# Side-chain replacements in an antibody Fv against a phage tail assembly protein

The target was a phage tail assembly protein from Gammaproteobacteria.

Target sequence: MSSIEVELQHPISIDGAQVKILRLRRPKVRDMLGVEQGARSDAEKEIQLFANLCEVTPEQLLDLDMADYAKLQKAYQDFLS

Starting Fv, numbered sequentially along each chain: VH: EVKLLESGPGLVQPSQTLSLTCTVSGFSVDKYQLSWVRQPPGKGLEWIAAITPFDDKNYNSALKSRLSINRDTSKSQVFLKMNSLQTEDTAIYFCTRFRQKEKDNYWGPGTMVTVSS VL: DIQMTQSPPSLSASLGDKVTITCQASQDIRSNLAWYQQKPGKAPRQLIRYASELALGTPSRFSGSGSGRDFSFSISNVASEDIASYYCLQYGNFRTFGAGTKLEIK

Predicted complex (target, then binder):
């Protein structure tokens, strides 16, 4: 499985469009290296990682409802198991 | 190289349906938001529709009842249909790709549509 | 719907001038604003996104500023190749262009 589609209960605006689904691609070690640089908290690293995996900006993810953000966390964990 | 190219009928009559195609190369249409923008002669730009990678379809509220946007990933194409054409729908129609995450933006050269009897 | 009020509708400048164009949004759009240049007979070209970020290939004499509802675009050292129409685009919710500003050189 190369990606997981995450349906949002609360749509967000990405680049002017209302978006109901985010696609989280399968993470690789290079994705982890990309977020380990710089002085970031664990929360900021996770947001940057998910933004990279969803092909959006971290700022665009900050508009997610926390229930929908939890769905991204679940999708990420499903790739690790 | 990323390219977008619009094609359409050129001349159409009032009350007919406009069908426009944006053919792309250098990327997959299911990975980017694509938009249609029009410009009546001598006037400004007007955004009219967009389709997201996940088939979310967004329309200019003033035109929404007459518009339909779709895509065919296997043909690398995005389509716009506009029903019930009127003379004020005469414009150059552009296909464009913009995503804040990347520094480039892309436009086709546009295709002229004239609505006249 | 978010309305964009762009000023001025037209502008006449001498070579080497600094010119400023403004856009005001009817609602807070944070920094979700882009600026486009369109030369006669050509497709628009994005110069600036996210209010102040230069798009790829945009000369540094172009700049943008603002957030929320009030945005400015400036060209320093205006050159003859800057003869064009300029449009702001909000993309905070859907997309709305400003009415445009036509720049002419005296």
């Amino acid at each position: 499985m190369s990606s997981i589609e995450v349906e949002l209960q609360h749509p967000i605006s990405i680049d002017g469009a209302q978006v109901k689904i985010l696609r989280l691609r399968r993470p690789k070690v290079r994705d982890m290296l990309g977020v380990e640089q710089g002085a970031r908290s664990d929360a900021e690293k996770e947001i940057q990682l998910f933004a990279n995996l969803c092909e959006v900006t971290p700022e665009q993810l900050l508009d997610l409802d926390m229930a929908d953000y939890a769905k991204l966390q679940k999708a990420y964990q499903d790739f690790l198991s | 190289e990323v390219k977008l190219l619009e094609s359409g009928p050129g001349l159409v009559q009032p009350s007919q349906t406009l069908s426009l195609t944006c053919t792309v190369s250098g990327f997959s249409v299911d990975k980017y938001q694509l938009s249609w923008v029009r410009q009546p002669p001598g006037k400004g730009l007007e955004w009219i529709a967009a389709i997201t990678p996940f088939d979310d379809k967004n329309y200019n509220s003033a035109l929404k009842s007459r518009l339909s946007i779709n895509r065919d990933t296997s043909k690398s194409q995005v389509f716009l249909k506009m029903n019930s054409l009127q003379t004020e729908d005469t414009a150059i129609y552009f296909c464009t790709r913009f995503r804040q995450k990347e520094k480039d933006n892309y436009w086709g050269p546009g295709t002229m549509v004239t609505v006249s009897s | 719907d978010i309305q964009m009020t762009q000023s001025p509708p037209s502008l006449s400048a001498s070579l080497g001038d600094k010119v400023t164009i403004t856009c005001q949004a009817s609602q807070d759009i944070r920094s979700n604003l882009a600026w486009y240049q369109q030369k006669p007979g050509k497709a628009p070209r994005q110069l600036i996104r996210y209010a102040s970020e230069l798009a790829l290939g945009t000369p540094s004499r172009f700049s943008g500023s603002g957030s929320g509802r009030d945005f400015s675009f400036s060209i320093s050292n205006v050159a003859s190749e800057d003869i064009a129409s300029y449009y702001c685009l909000q993309y905070g919710n859907f997309r709305t262009f400003g009415a445009g500003t036509k720049l002419e050189i005296k």

All structures and binding outcomes were computed predictions, not measurements.

## Heavy-chain R99I + Q100R

When heavy-chain R99I + Q100R was applied, predicted binding fell sharply, and the starting design was retained. In CDR-H3, R99 had formed a salt bridge with target E55, while the Q100 backbone hydrogen-bonded to target D15. Isoleucine cannot pair charges, but the variant could not be placed reliably, leaving the cause uncertain.

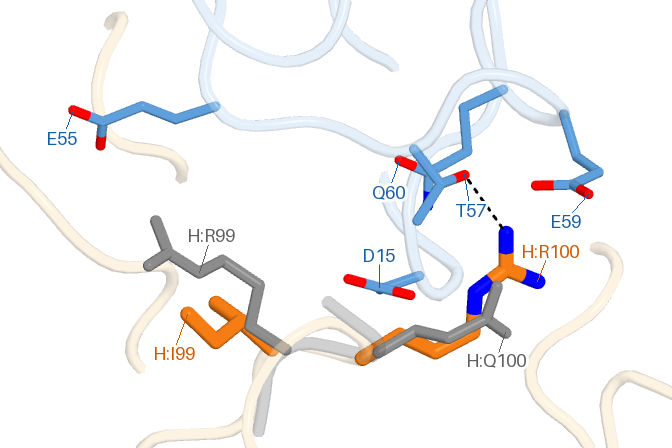
Heavy-chain R99I + Q100R near target D15, E55 and T57, with old side chains gray, new ones orange and target residues blue. In every panel, a dashed line is a polar contact in that particular model; only those that persist from model to model count as bonds in the text.

## Heavy-chain F98M + light-chain F94M

Binding was evaluated for heavy-chain F98M + light-chain F94M, which hurt it badly in the prediction. Heavy-chain F98 had only grazed target D15, and light-chain F94 had shared a backbone hydrogen bond with target G16. The rings may have supported their CDR3 loops, but the discarded variant yielded no trustworthy structure to show this.

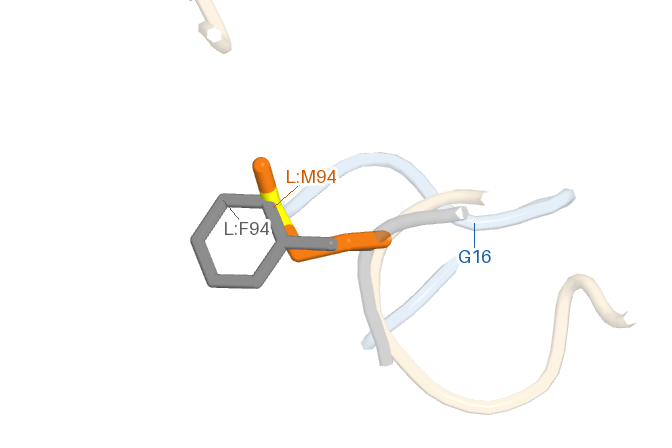
Light-chain F94M beside target G16.

## Heavy-chain F54Y

The heavy-chain F54Y mutant roughly preserved predicted binding and was not adopted. In CDR-H2, phenylalanine had rested against target strand residues I21 and R23, whereas tyrosine rested against R23 alone. The added hydroxyl brought no evident benefit.

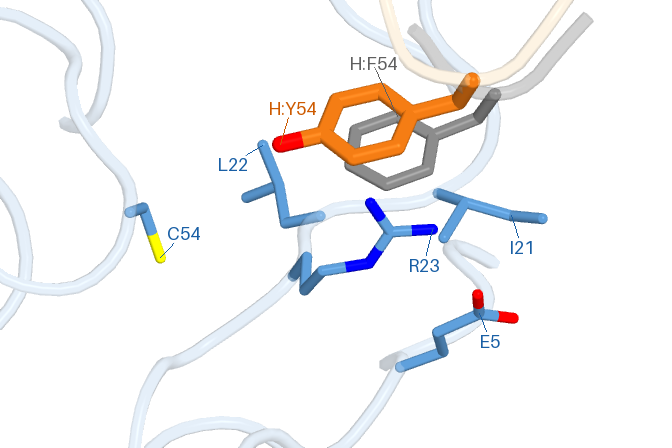
Heavy-chain F54Y beside target E5, I21 and R23.

## Light-chain R30N

The next replacement, light-chain R30N, brought a decline in predicted binding and was dropped. This CDR-L1 arginine had formed a salt bridge with target loop residue D63. Shorter, neutral asparagine made no lasting contact, suggesting that the charge pair mattered in this design.

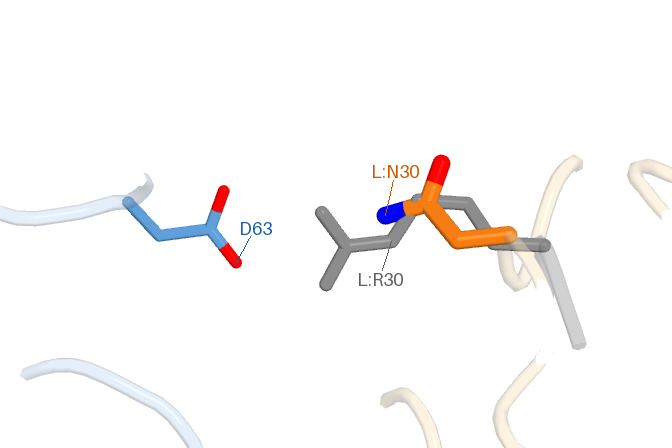
Light-chain R30N near target D63.

## Light-chain G92K

Modelled engagement of the target intensified with light-chain G92K, which became the best design so far. The lysine in CDR-L3 kept glycine's backbone hydrogen bond to target S13 and added a salt bridge to target D63. A long, positive side chain apparently suited this acidic site.

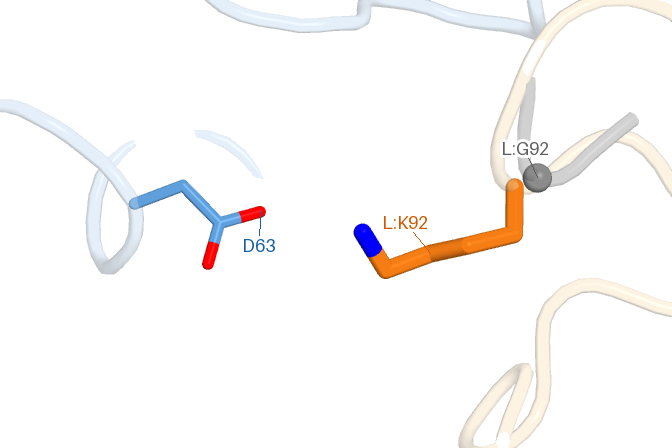
Light-chain G92K near target D63.

## Heavy-chain D56E

With heavy-chain D56E added, predicted binding went up, and the replacement was carried forward. The CDR-H2 aspartate had leaned on target K20 and hydrogen-bonded to its backbone. Glutamate did the same, but also packed against target V19 and bonded to the backbone of target I21. Since the charge was unchanged, the gain probably came from longer reach.

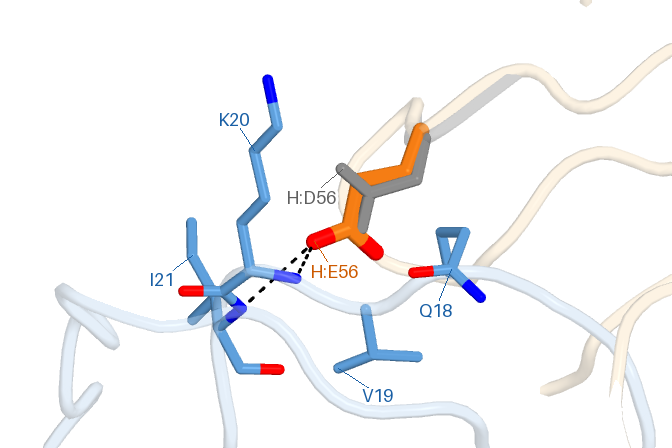
Heavy-chain D56E along target V19, K20 and I21.

## Heavy-chain Q100T + light-chain F94H

Evaluation of heavy-chain Q100T + light-chain F94H predicted weaker binding, so neither was kept. Threonine retained glutamine's backbone bond to target D15 and packing against target T57, and added a side-chain hydrogen bond to D15. Histidine kept the backbone bond to target G16 but lost phenylalanine's packing against target Q18. The salt bridge from light-chain K92 to target D63 also disappeared. These losses may have outweighed the new bond.

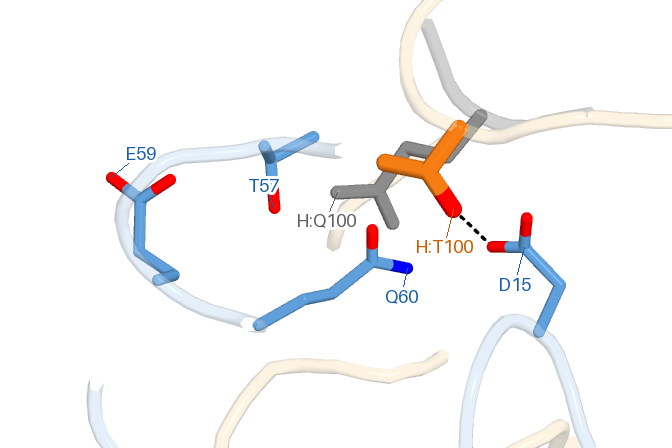
Heavy-chain Q100T near target D15 and T57.

## Heavy-chain N58G + light-chain R30P

The mutant carrying heavy-chain N58G + light-chain R30P showed greatly diminished predicted binding and was set aside. Heavy-chain N58 had lain against target A17 and hydrogen-bonded to the backbone of target Q18. Light-chain R30 had been forming salt bridges with target E59 and D63. Both side chains were lost together and no dependable binding arrangement emerged, so their effects could not be separated.

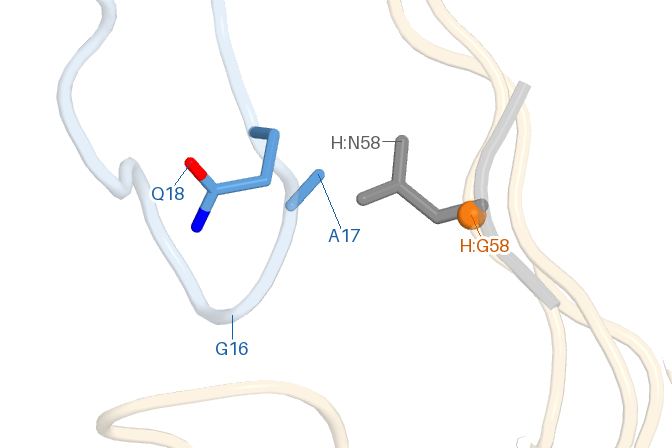
Heavy-chain N58G near target G16, A17 and Q18, with the variant laid onto the earlier design's pose.

## Heavy-chain R99N

A single change, heavy-chain R99N, led to a predicted decline and was not retained. The salt bridge with target E55 gave way to a glancing contact with target D15. Heavy-chain F98 settled against D15, while heavy-chain Q100 stopped packing against target T57. The position appeared to need arginine's charge and length.

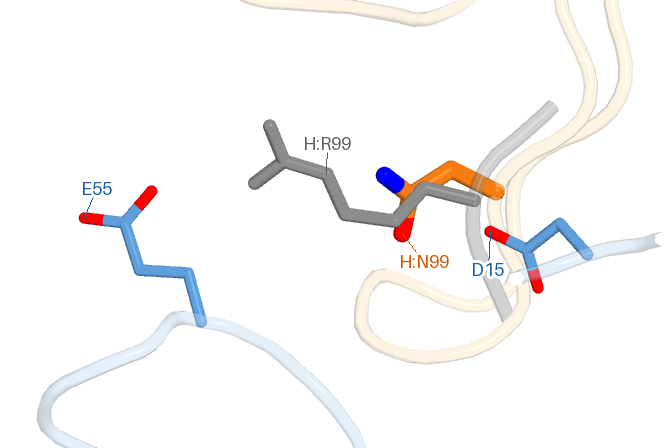
Heavy-chain R99N near target D15 and E55.

## Heavy-chain F54Y + F98H

Predicted engagement waned steeply with heavy-chain F54Y + F98H, and the pair was discarded. Tyrosine kept the packing against target I21 and R23 but lost phenylalanine's contact with target E5. H98, like F98, merely brushed target D15, and heavy-chain Q100 gained a hydrogen bond to target Q60. These small shifts did not explain the drop. The earlier tolerance of F54Y cast suspicion on F98H, although the background had since changed.

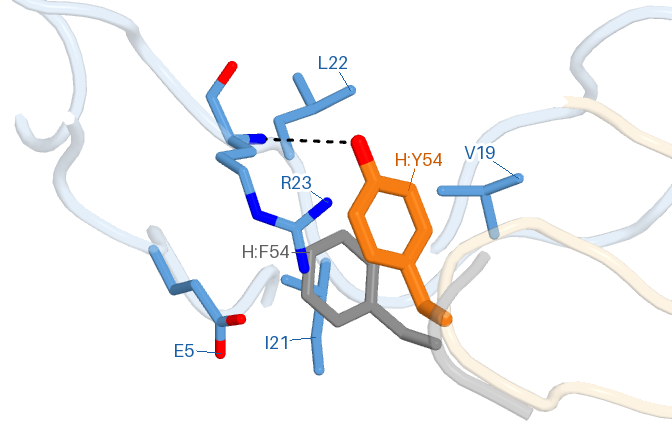
Heavy-chain F54Y beside target E5, I21 and R23.

## Heavy-chain N58D + light-chain R30G

When heavy-chain N58D + light-chain R30G was applied, predicted binding went down, and the best design so far stood. Aspartate, lacking asparagine's hydrogen-bond donor, lost the bond to the target Q18 backbone and only skimmed target G16, A17 and Q18. Glycine gave up the salt bridges to target E59 and D63. Either loss could have contributed. New contacts from heavy-chain Q100 to target T57 and light-chain R95 to target G16 did not compensate.

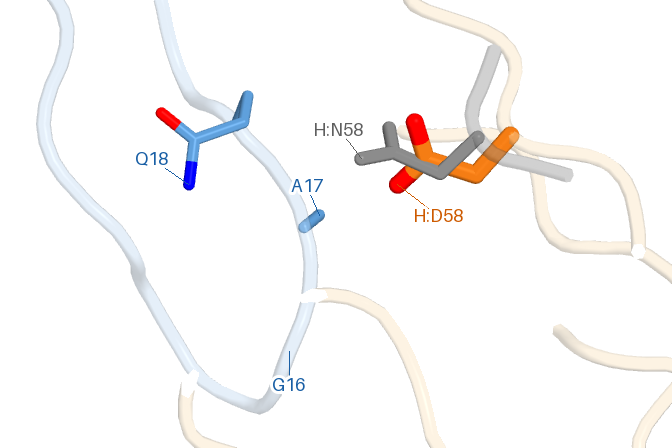
Heavy-chain N58D beside target G16, A17 and Q18.

## Light-chain R95P

Binding was evaluated for light-chain R95P, which was predicted neither to help nor to hurt appreciably and was left out. Arginine's hydrogen bond to the target D15 backbone was exchanged for proline packing against target G16. Heavy-chain Q33 shifted its hydrogen bond from the backbone of target I14 to that of D15, and heavy-chain F98 packed against D15. These adjustments may have offset the loss.

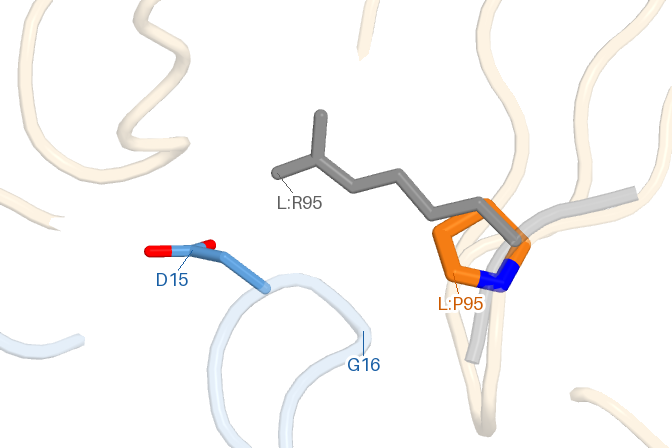
Light-chain R95P beside target D15 and G16.

## Heavy-chain V29L + light-chain N32F

The mutant with heavy-chain V29L + light-chain N32F had enhanced predicted binding, and both replacements entered the best design so far. Heavy-chain position 29 made no stable target contact before or after. In CDR-L1, asparagine had scarcely reached target E59, whereas phenylalanine lay against target helix residues E59 and Q60, whose methylene groups can support a ring. Light-chain R30 traded its E59 salt bridge for a hydrogen bond to that residue's backbone, and heavy-chain Q100 gained one to target T57. The ring offered a plausible explanation, but neither replacement was tried alone.

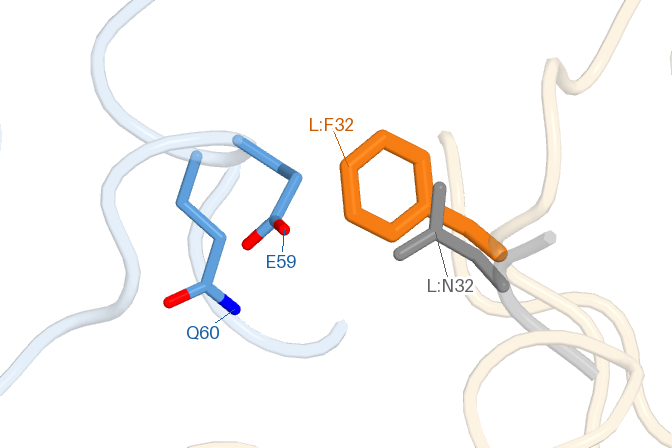
Light-chain N32F beside target E59 and Q60.

## Heavy-chain K101D

The change heavy-chain K101D produced a large predicted decline and was rejected. This CDR-H3 lysine had stretched along target E55, V56 and T57, hydrogen-bonding to target N52 and the V56 backbone. Aspartate made only faint contact with that loop. It probably lacked the necessary reach and donor group, and brought negative charge near target E55.

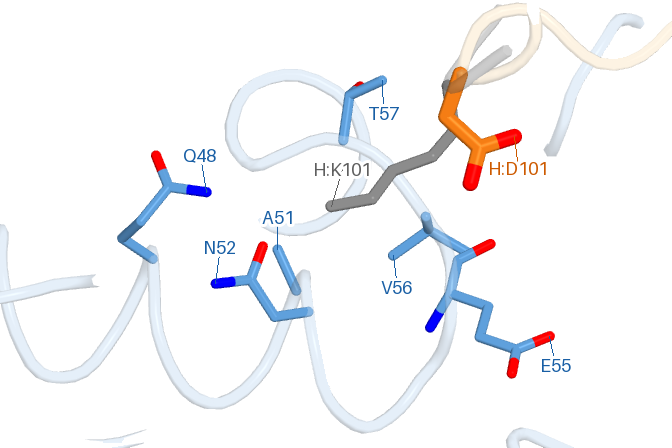
Heavy-chain K101D near target N52, E55, V56 and T57.

## Light-chain R30L

Predicted engagement persisted almost unchanged with light-chain R30L, which was not adopted. Leucine made no persistent contact, giving up arginine's bond to the target E59 backbone and salt bridge with target D63. Unlike the design in which R30N was tried, this one had light-chain K92 and F32 engaging the same patch, perhaps making arginine dispensable. Leucine might also simply have suited the loop better than asparagine.

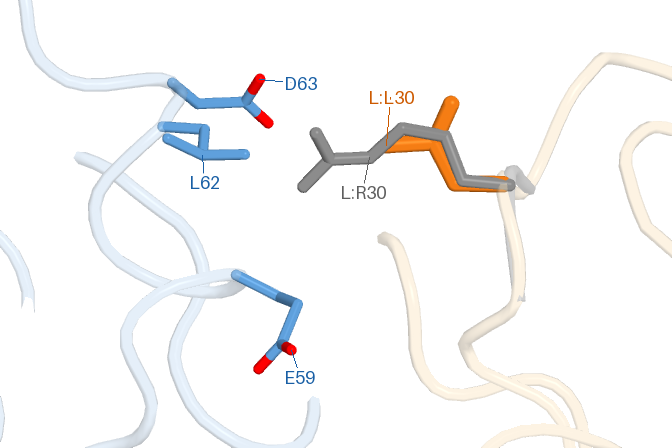
Light-chain R30L near target E59, L62 and D63.

## Heavy-chain D30E

With heavy-chain D30E applied, predicted binding stayed essentially flat, and aspartate was retained. Both residues hydrogen-bonded to target R23 through their own CDR-H1 backbone, so a longer side chain apparently had little to add.

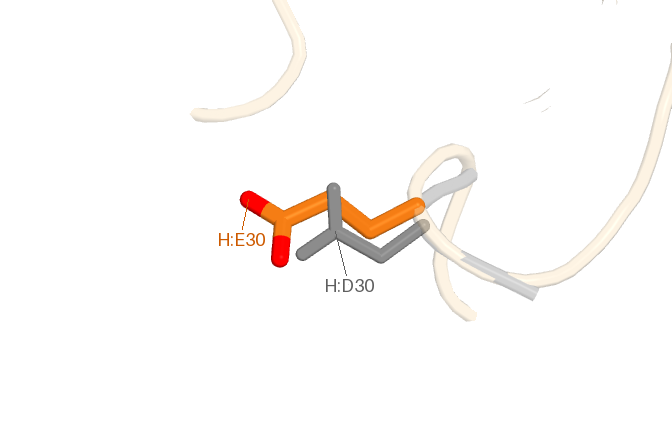
Heavy-chain D30E, with no target residue close enough to be drawn.

## The resulting design and the target's preferences

The best design overall combined heavy-chain V29L + D56E with light-chain N32F + G92K. It had a confidently modelled interface and was predicted to bind far better than the start.

Final sequence: VH: EVKLLESGPGLVQPSQTLSLTCTVSGFSLDKYQLSWVRQPPGKGLEWIAAITPFDEKNYNSALKSRLSINRDTSKSQVFLKMNSLQTEDTAIYFCTRFRQKEKDNYWGPGTMVTVSS VL: DIQMTQSPPSLSASLGDKVTITCQASQDIRSFLAWYQQKPGKAPRQLIRYASELALGTPSRFSGSGSGRDFSFSISNVASEDIASYYCLQYKNFRTFGAGTKLEIK

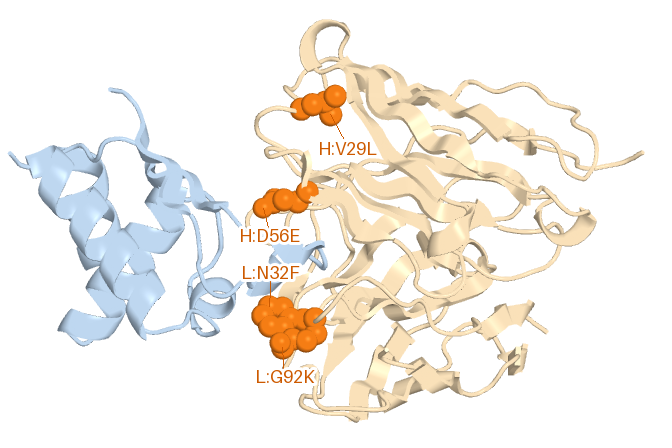
The final complex, with the target pale blue, the binder pale orange and side chains differing from the start as orange spheres.

The predictions favored long, positive side chains facing the target's acidic loops: heavy-chain R99 and K101 around target E55, and light-chain K92 at target D63. They also favored the reach of heavy-chain E56 toward the backbone of target K20 and I21. Evidence from paired replacements, and therefore less certain, supported a ring at light-chain 32 against target E59 and Q60, an amide at heavy-chain 58 beside target Q18, and phenylalanine at heavy-chain 98 and light-chain 94.

Backbone hydrogen bonds from light-chain Y91, K92 and F94 held target S13 and G16, while heavy-chain 54 accepted either ring on its own beside target R23. Heavy-chain 30 and light-chain 95 each tolerated the replacement tried, as light-chain 30 did with leucine in the final background. The predictions argued against shortening and neutralizing heavy-chain R99, putting a short acid at heavy-chain 101, or assuming that a residue with little target contact, such as heavy-chain F98, was free to change.